# Substitutions at the Interface of a Minibinder for a Venturia Cell Wall Protein

The target is a cell wall protein from Venturia, a genus of fungi that includes plant pathogens; the sequence used may be one domain of it. All structures and binding outcomes described here come from computational prediction, not from laboratory measurement.

Target sequence: MRFTSLLSLACLTAATLAAPVEQAPKGFEVFEKSFSKIQSSLKGLTVAIKDLDTNARRGQDTTKQEQDIERRTTEVTQSLRDGASNIRKAAVLTTIEATSTIVPIEEMGSLTQKTVDAWIQAKPSIVRAGGRQAILKLLAAQETATDEFVDAVQAKMPLVTMTAARIYGQKARNQVDQAIAAFNKQ

The site lies mainly on two helical stretches of the target. One runs from Thr95 to Glu106 and the other from Leu159 to Lys171, with Val21 and Thr94 contributing from loops. The surface is rich in threonine and small nonpolar side chains, with charge at Glu106 and Arg166.

The binder is a 91-residue helical minibinder. In its starting pose, helix 1 uses Ala18, Glu21 and Tyr22 around target residues Thr94 to Ile96. The following loop places Val33 on Thr99 and Ser100, and Lys34 pairs with target Glu32. Helix 2 supplies Met44, Ile45, Ile48, Leu51, Tyr52 and Glu55, which reach both target helices.

Starting design: MKSLEELKEIRAKAIKDAVKEYIENRKKGKPLVKGLDDDQAIKMIAFISLLYFQEVLAENGFDEDEIERITEKEFEQLKDSAPIVFEVYSN

Predicted starting complex, target first:
Amino acid sequence: MRFTSLLSLACLTAATLAAPVEQAPKGFEVFEKSFSKIQSSLKGLTVAIKDLDTNARRGQDTTKQEQDIERRTTEVTQSLRDGASNIRKAAVLTTIEATSTIVPIEEMGSLTQKTVDAWIQAKPSIVRAGGRQAILKLLAAQETATDEFVDAVQAKMPLVTMTAARIYGQKARNQVDQAIAAFNKQ
Amino acid sequence: MKSLEELKEIRAKAIKDAVKEYIENRKKGKPLVKGLDDDQAIKMIAFISLLYFQEVLAENGFDEDEIERITEKEFEQLKDSAPIVFEVYSN
Repeated sequence: MRFTSLLSLACLTAATLAAPVEQAPKGFEVFEKSFSKIQSSLKGLTVAIKDLDTNARRGQDTTKQEQDIERRTTEVTQSLRDGASNIRKAAVLTTIEATSTIVPIEEMGSLTQKTVDAWIQAKPSIVRAGGRQAILKLLAAQETATDEFVDAVQAKMPLVTMTAARIYGQKARNQVDQAIAAFNKQ
Repeated sequence: MKSLEELKEIRAKAIKDAVKEYIENRKKGKPLVKGLDDDQAIKMIAFISLLYFQEVLAENGFDEDEIERITEKEFEQLKDSAPIVFEVYSN
């Protein structure tokens, strides 16, 4: 058997067929929509940061990219706030529903790390353009919104999934702090 | 403080409850875990329950060496089921 004894028992029972019901639970649907918006906003921000760095390294004007970065960082922050607000209204997830959030949470974490790496790579270009304090202000707002979102998600996790939820939450906080720390260095 | 055997029973009950939910979702045609086949979903549930078990062991006076001895084999088998969780936990 490829599975542990616990997994083997579940596989045997999973062979039982029942009539399909395609309705998704409402609690999970709120999470799915919130994660999708945050992921989309992170992808757009990463592209904008890289575009700024590319143009700056080529000696080109970065005014449009600076405005784009400010808008897209605010969109990330707002997507986190909106997600936190919506998730706080949802019911506590079942174990299966909470497990179903792990793949999109891992995707969000990977995207967040790409954004953080882009910030770190672009830092010299941003600091040279005089943007250090503006970006620190935007990242501080994102840090607060990240805390709110993590707290909202954790409040809806059943006990058996709480340890994983705390680990993912701490990862998200550390990622934002990594970007902030980079911009606080000389 | 609960004994090791009592904590194993608490975990076993949590897994049993998750298996019941899985069976009920299967009967109703609900998605099991979006983006995962049944094997991946079951391994992910097992891994999450293992992390919970490690935490309740710590809360009940087991030190890191004891927890590692109790759970190391299962942890190594399941760590790929949630790689970001494993990465954070290991650091």

## 1. K30E and D38E

This mutant changes two binder residues near the start of helix 2. Lys30, in the loop, only grazes target Gln23, and Asp38, in helix 2, has no steady target contact. Together the substitutions are predicted to impair binding, so the starting design remains the best design so far. The mutant has no reliable predicted pose, and the old contacts are too slight to explain the result.

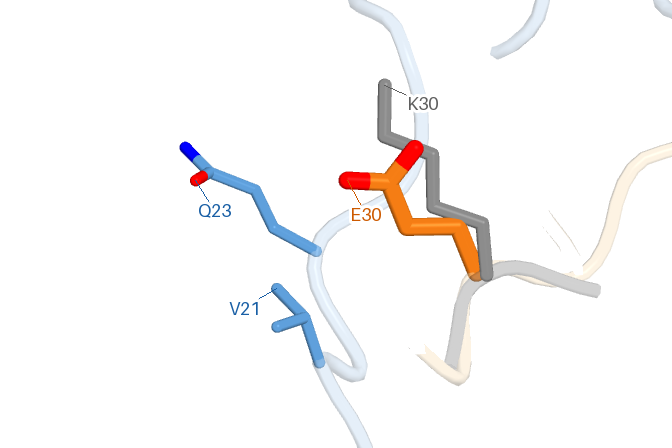
Close-up of K30E laid onto the earlier design's pose, with the old side chain gray, the new one orange, and target residues Val21 and Gln23 blue. The close-ups each come from a single predicted structure, whose polar contacts are dashed; the text goes by what most predictions agree on, which may be fewer bonds.

## 2. E21Y and L32V

Glu21 in helix 1 hydrogen-bonds to target Thr94 and to the backbone of Thr95 and Ile96, while also packing against Thr94 and Ile96. Leu32, in the loop, lightly touches Ile96 and Ser100. The pair of substitutions is computed to be strongly unfavorable and is not kept. No dependable pose emerges. A likely factor is the loss of glutamate's charged, hydrogen-bonding group, though L32V may also contribute.

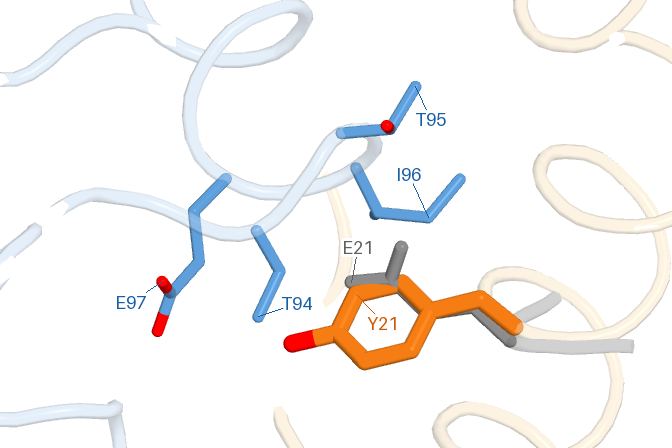
Close-up of E21Y laid onto the earlier design's pose, with target residues Thr94, Thr95, Ile96 and Glu97.

## 3. R26Q and I84L

Arg26 in helix 1 and Ile84 in helix 4 both lack steady contacts with the target. The mutant ranks lower than the best design so far, which stays unchanged. Its binding pose cannot be assigned with confidence. Since neither original side chain makes a steady contact, the interface offers no clear reason for the decline.

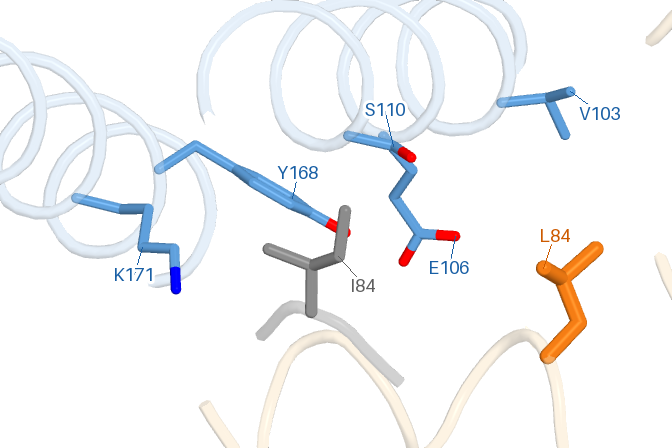
Close-up of I84L laid onto the earlier design's pose, with target residues Val103, Glu106, Ser110, Tyr168 and Lys171.

## 4. D39S and Y52A

Both substitutions fall in helix 2. Asp39 makes no steady target contact, whereas the aromatic ring of Tyr52 rests against target Leu159 and Val160. The predicted effect on binding is negative, and neither change is carried forward. The prediction gives no trustworthy pose for the mutant. Alanine's much smaller side chain probably leaves less nonpolar surface for Leu159 and Val160, but D39S changes at the same time.

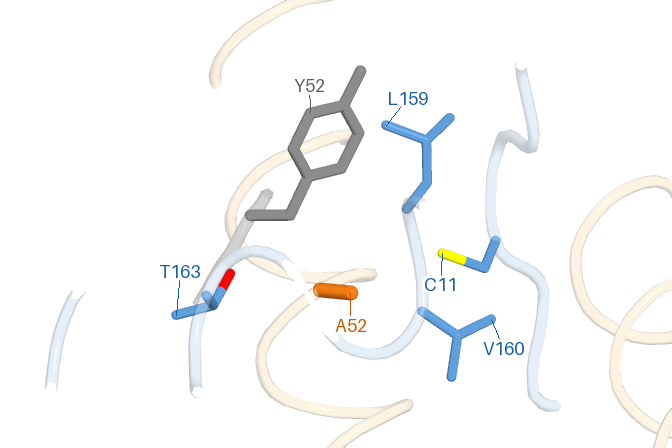
Close-up of Y52A, with target residues Cys11, Leu159, Val160 and Thr163.

## 5. K43M and E55K

Lys43 and Glu55 also belong to helix 2. Lys43 has no steady partner on the target; Glu55 hydrogen-bonds to Thr163, packs against it and forms a salt bridge with Arg166. This mutant is predicted to be highly deleterious to binding, leaving the starting design in place. Its pose is unresolved. Lysine puts a positive charge where glutamate faces the positive Arg166, so charge repulsion is a plausible contributor.

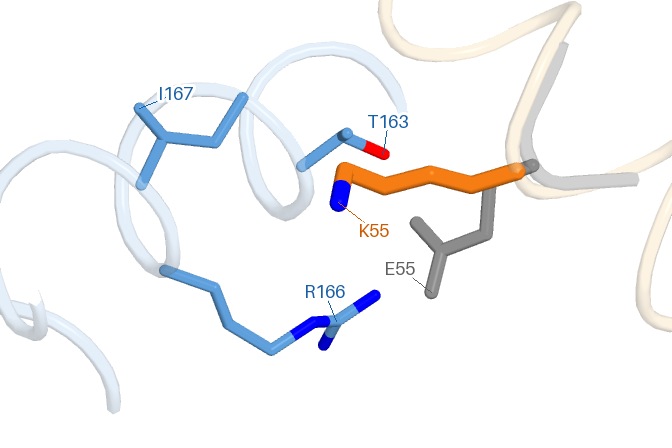
Close-up of E55K laid onto the earlier design's pose, with target residues Thr163, Arg166 and Ile167.

## 6. M44L and I48V

Here two nonpolar residues of helix 2 change. Met44 packs against target Thr99 and Ile102, and Ile48 touches Thr99, Ile102 and Thr161. The mutant is predicted to improve binding and becomes the best design so far. Leu44 keeps both of the methionine's contacts, while Val48 now packs against Ala164 as the pose shifts. Both positions stay nonpolar, which suits these neighbors, but the contacts do not show which substitution helps.

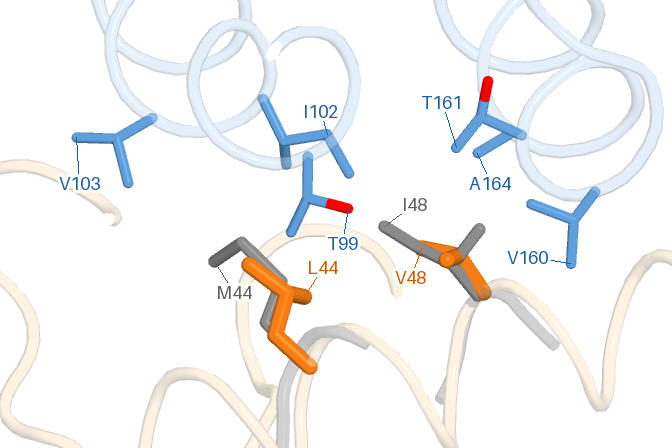
Close-up of M44L and I48V, with target residues Thr99, Ile102, Val103, Val160, Thr161 and Ala164.

## 7. Y52W and E55G

Tyr52 again lies against target Leu159 and Val160, and Glu55 holds Thr163 and Arg166 through its hydrogen bond and salt bridge. With both substituted, the design ranks lower, and the best design so far is retained. Trp52 keeps the tyrosine's two contacts, but Gly55 has no steady contact. Binder Ser49 gains packing on Val160, while Glu21 loses a hydrogen bond to the backbone of Ile96. Glycine's lack of a charged side chain may account for much of the decline.

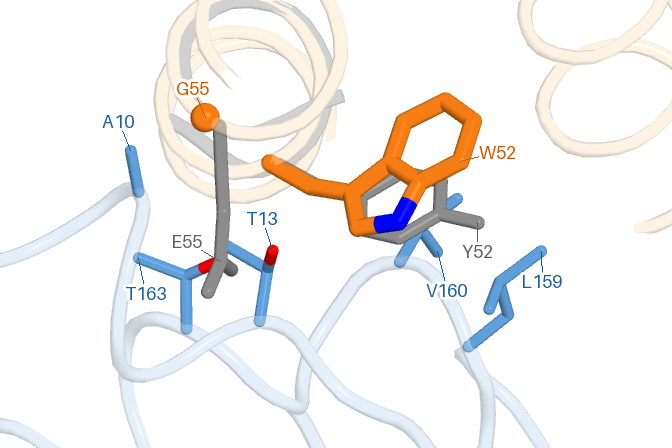
Close-up of Y52W and E55G, with the old binder laid onto the new pose and target residues Ala10, Thr13, Leu159, Val160 and Thr163.

## 8. Y22F and L51M

Tyr22 in helix 1 packs on target Ile96, and Leu51 in helix 2 packs on Thr163 and Ala164. Binding is predicted to be impaired by this combination, which is set aside. Phe22 loses steady contact, and binder Ile45 also leaves Ile96. Met51 keeps its earlier neighbors and adds Ile167. The lost packing around Ile96 may outweigh that gain, though the two substitutions cannot be separated.

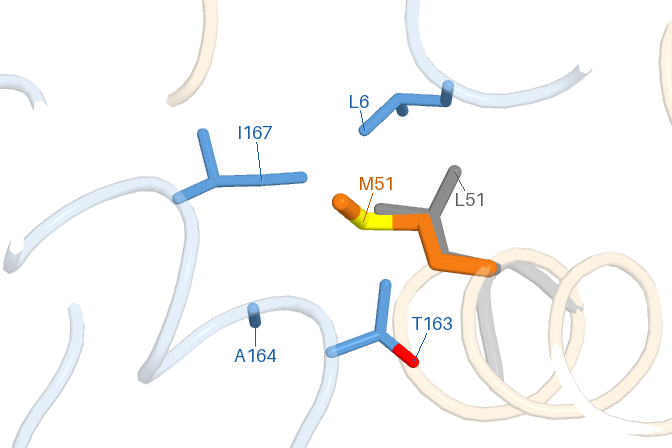
Close-up of L51M, with the old binder laid onto the new pose and target residues Leu6, Thr163, Ala164 and Ile167.

## 9. A14K and N25S

Two helix 1 residues at the edge of the interface change: Ala14 brushes target Val160, and Asn25 brushes Ile96. The combination is computed to be unfavorable, so the best design so far does not change. Neither new side chain makes a steady contact. The shifted pose gains packing from Leu32, Val33 and Leu51 but loses contacts from Ala18, Glu21 and Ile45. A charged lysine is probably a poor match for nonpolar Val160.

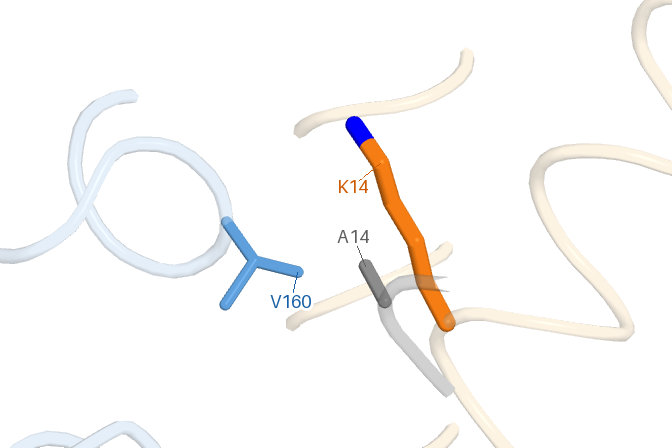
Close-up of A14K, with target residue Val160.

## 10. E55Y and V85W

Glu55 in helix 2 still bonds with target Thr163 and Arg166, while Val85 in helix 4 makes only slight contact with Tyr168. The predicted effect is strongly negative, and both substitutions are dropped. Tyr55 packs on Leu9 instead, and Trp85 reaches Ile102 and Glu106, while binder Ile84 loses Glu106. An uncharged tyrosine cannot replace the salt bridge to Arg166, a probable cost that the new aromatic contacts do not offset.

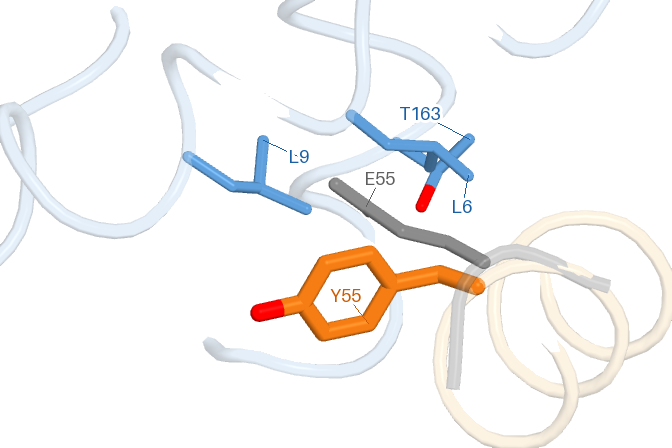
Close-up of E55Y, with the old binder laid onto the new pose and target residues Leu6, Leu9 and Thr163.

## 11. L32P and Y52W

Leu32, in the loop, lightly touches target Ser100, and Tyr52, in helix 2, packs on Leu159 and Val160. This mutant ranks higher and replaces the best design so far. Pro32 makes faint contact with Ile96 and Ser100, and Trp52 retains both tyrosine contacts. Tryptophan's larger aromatic surface may suit the nonpolar pair, but L32P could equally be responsible.

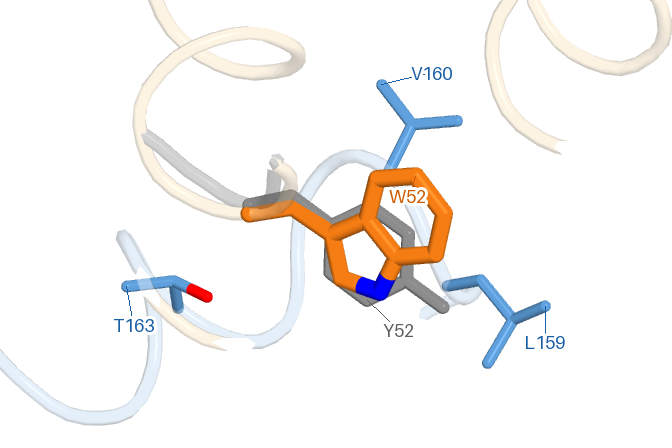
Close-up of Y52W, with the old binder laid onto the new pose and target residues Leu159, Val160 and Thr163.

## 12. Q54F and E74M

Gln54 in helix 2 packs against target Phe3, whereas Glu74 in helix 3 has no steady target contact. Together, Q54F and E74M are predicted to be severely deleterious, and the best design so far stands. The mutant's pose is too uncertain to interpret. Phenylalanine might have been expected to suit Phe3, so the earlier contacts do not explain the large decline.

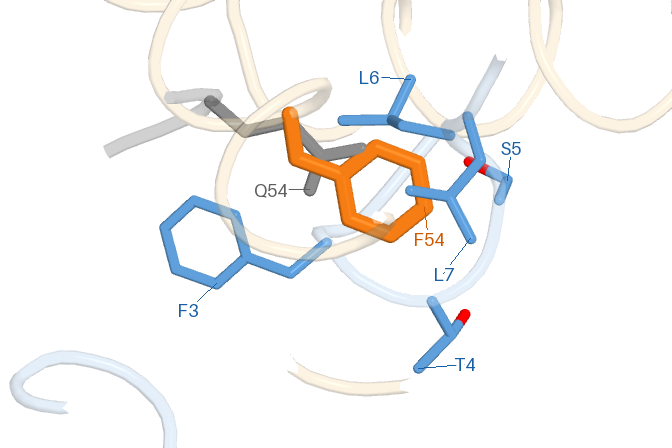
Close-up of Q54F laid onto the earlier design's pose, with target residues Phe3, Thr4, Ser5, Leu6 and Leu7.

## 13. K20M and T71M

Lys20 in helix 1 and Thr71 in helix 3 both sit without steady target contacts. Replacing them is predicted to impair binding greatly, and neither substitution is retained. Met20 remains without a contact, while Met71 packs on target Phe3 in a shifted pose. One added nonpolar contact evidently does not compensate, and the listed contacts leave the cause open.

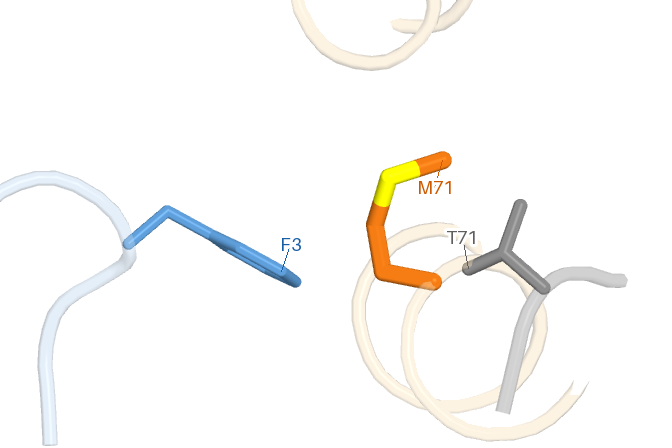
Close-up of T71M, with the old binder laid onto the new pose and target residue Phe3.

## 14. V48I and F86Y

Val48 in helix 2 packs on target Ala164; Phe86 in helix 4 has no steady target contact. The combined effect is predicted to be roughly neutral, and the best design so far is kept. Ile48 touches Ile102, Thr161 and Ala164, and Ala14 gains Val160, but Leu51 loses Ala164. Tyr86 still has no steady contact. Gains and losses may balance, with either nonpolar side chain tolerated at position 48.

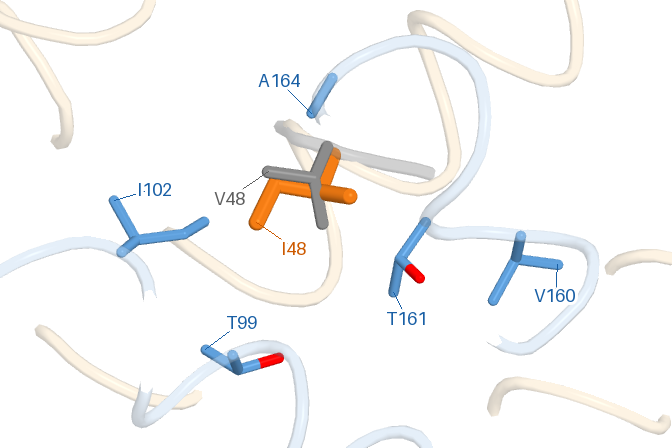
Close-up of V48I, with target residues Thr99, Ile102, Val160, Thr161 and Ala164.

## 15. V33I and V56L

Val33, in the loop, packs on target Thr99 and Ser100, while Val56, in helix 2, has no steady target contact. The pair is predicted to be beneficial and gives a new best design so far. Ile33 keeps the same two neighbors, and Leu56 remains without a steady contact. Elsewhere, Leu51 gains Ile167, while Glu55 no longer packs on Thr163. Isoleucine's slightly larger nonpolar side chain may help, but V56L is not tested separately.

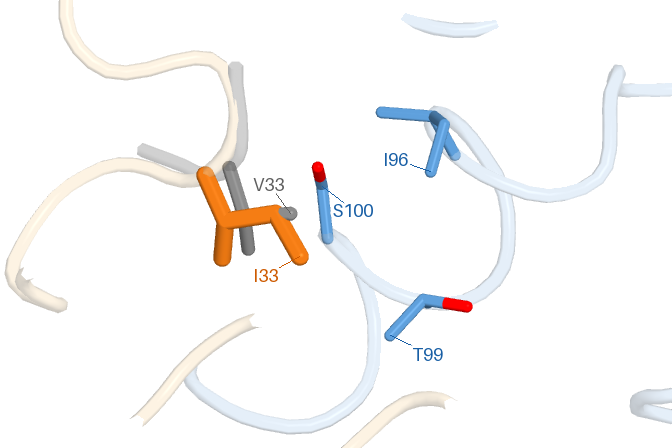
Close-up of V33I, with the old binder laid onto the new pose and target residues Ile96, Thr99 and Ser100.

## 16. L36Y and L44I

Leu36, in the loop, packs on target Val103, and Leu44, in helix 2, packs on Thr99 and Ile102. The mutant is predicted to bind less well than the best design so far, which remains in place. Tyr36 still meets Val103, but Ile44 keeps only Thr99, and Leu51 loses Ile167. Reduced nonpolar contact is a reasonable explanation, although the separate effects are unknown.

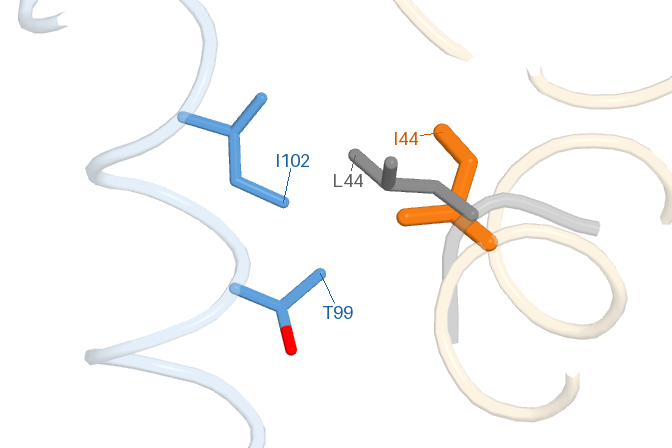
Close-up of L44I, with target residues Thr99 and Ile102.

## The final design

The overall best is the mutant from trial 15. It carries L32P, V33I, M44L, I48V, Y52W and V56L, and is predicted to bind far better than the starting design.

Final sequence: MKSLEELKEIRAKAIKDAVKEYIENRKKGKPPIKGLDDDQAIKLIAFVSLLWFQELLAENGFDEDEIERITEKEFEQLKDSAPIVFEVYSN

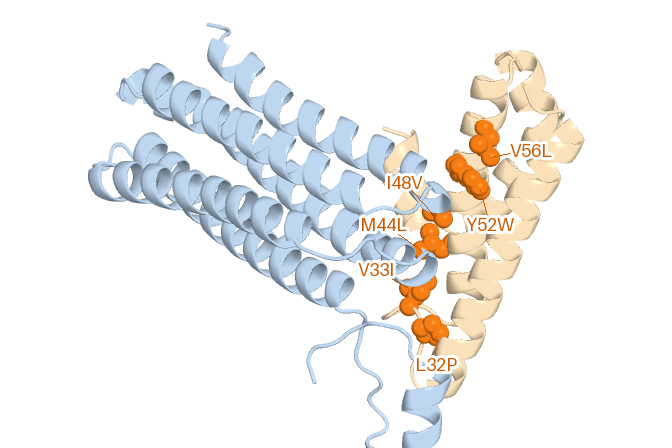
The whole final complex, with the target pale blue, the binder pale orange, and side chains that differ from the start shown as orange spheres.

## What this target wants from a binder

The predictions favor a mostly nonpolar helix 2 with an acidic residue at its far end. At position 44, leucine spans target Thr99 and Ile102; at 48, valine and isoleucine appear similarly acceptable. Leu51 packs on Thr163, Ala164 and Ile167. Position 52 suits a large aromatic side chain against Leu159 and Val160: tryptophan is in the final design, while alanine appears in a weaker mutant.

Glu55 is the most consistent polar feature, linking to Thr163 and Arg166. Lysine, glycine and tyrosine there all accompany predicted losses, though always beside another substitution. On helix 1, Glu21 bonds with Thr94 and the backbone of Ile96, and Tyr22 packs on Ile96; both are best kept. In the loop, isoleucine at 33 covers Thr99 and Ser100, Pro32 makes a backbone hydrogen bond to Ser100, and Leu36 meets Val103.

What to avoid is losing the acid at 55, shrinking the aromatic at 52, or placing a positive charge at 14 near Val160. Added contact alone is no guarantee, as V85W and T71M show. Because every mutant combines two substitutions, these preferences remain tentative, and only experiments can establish real binding.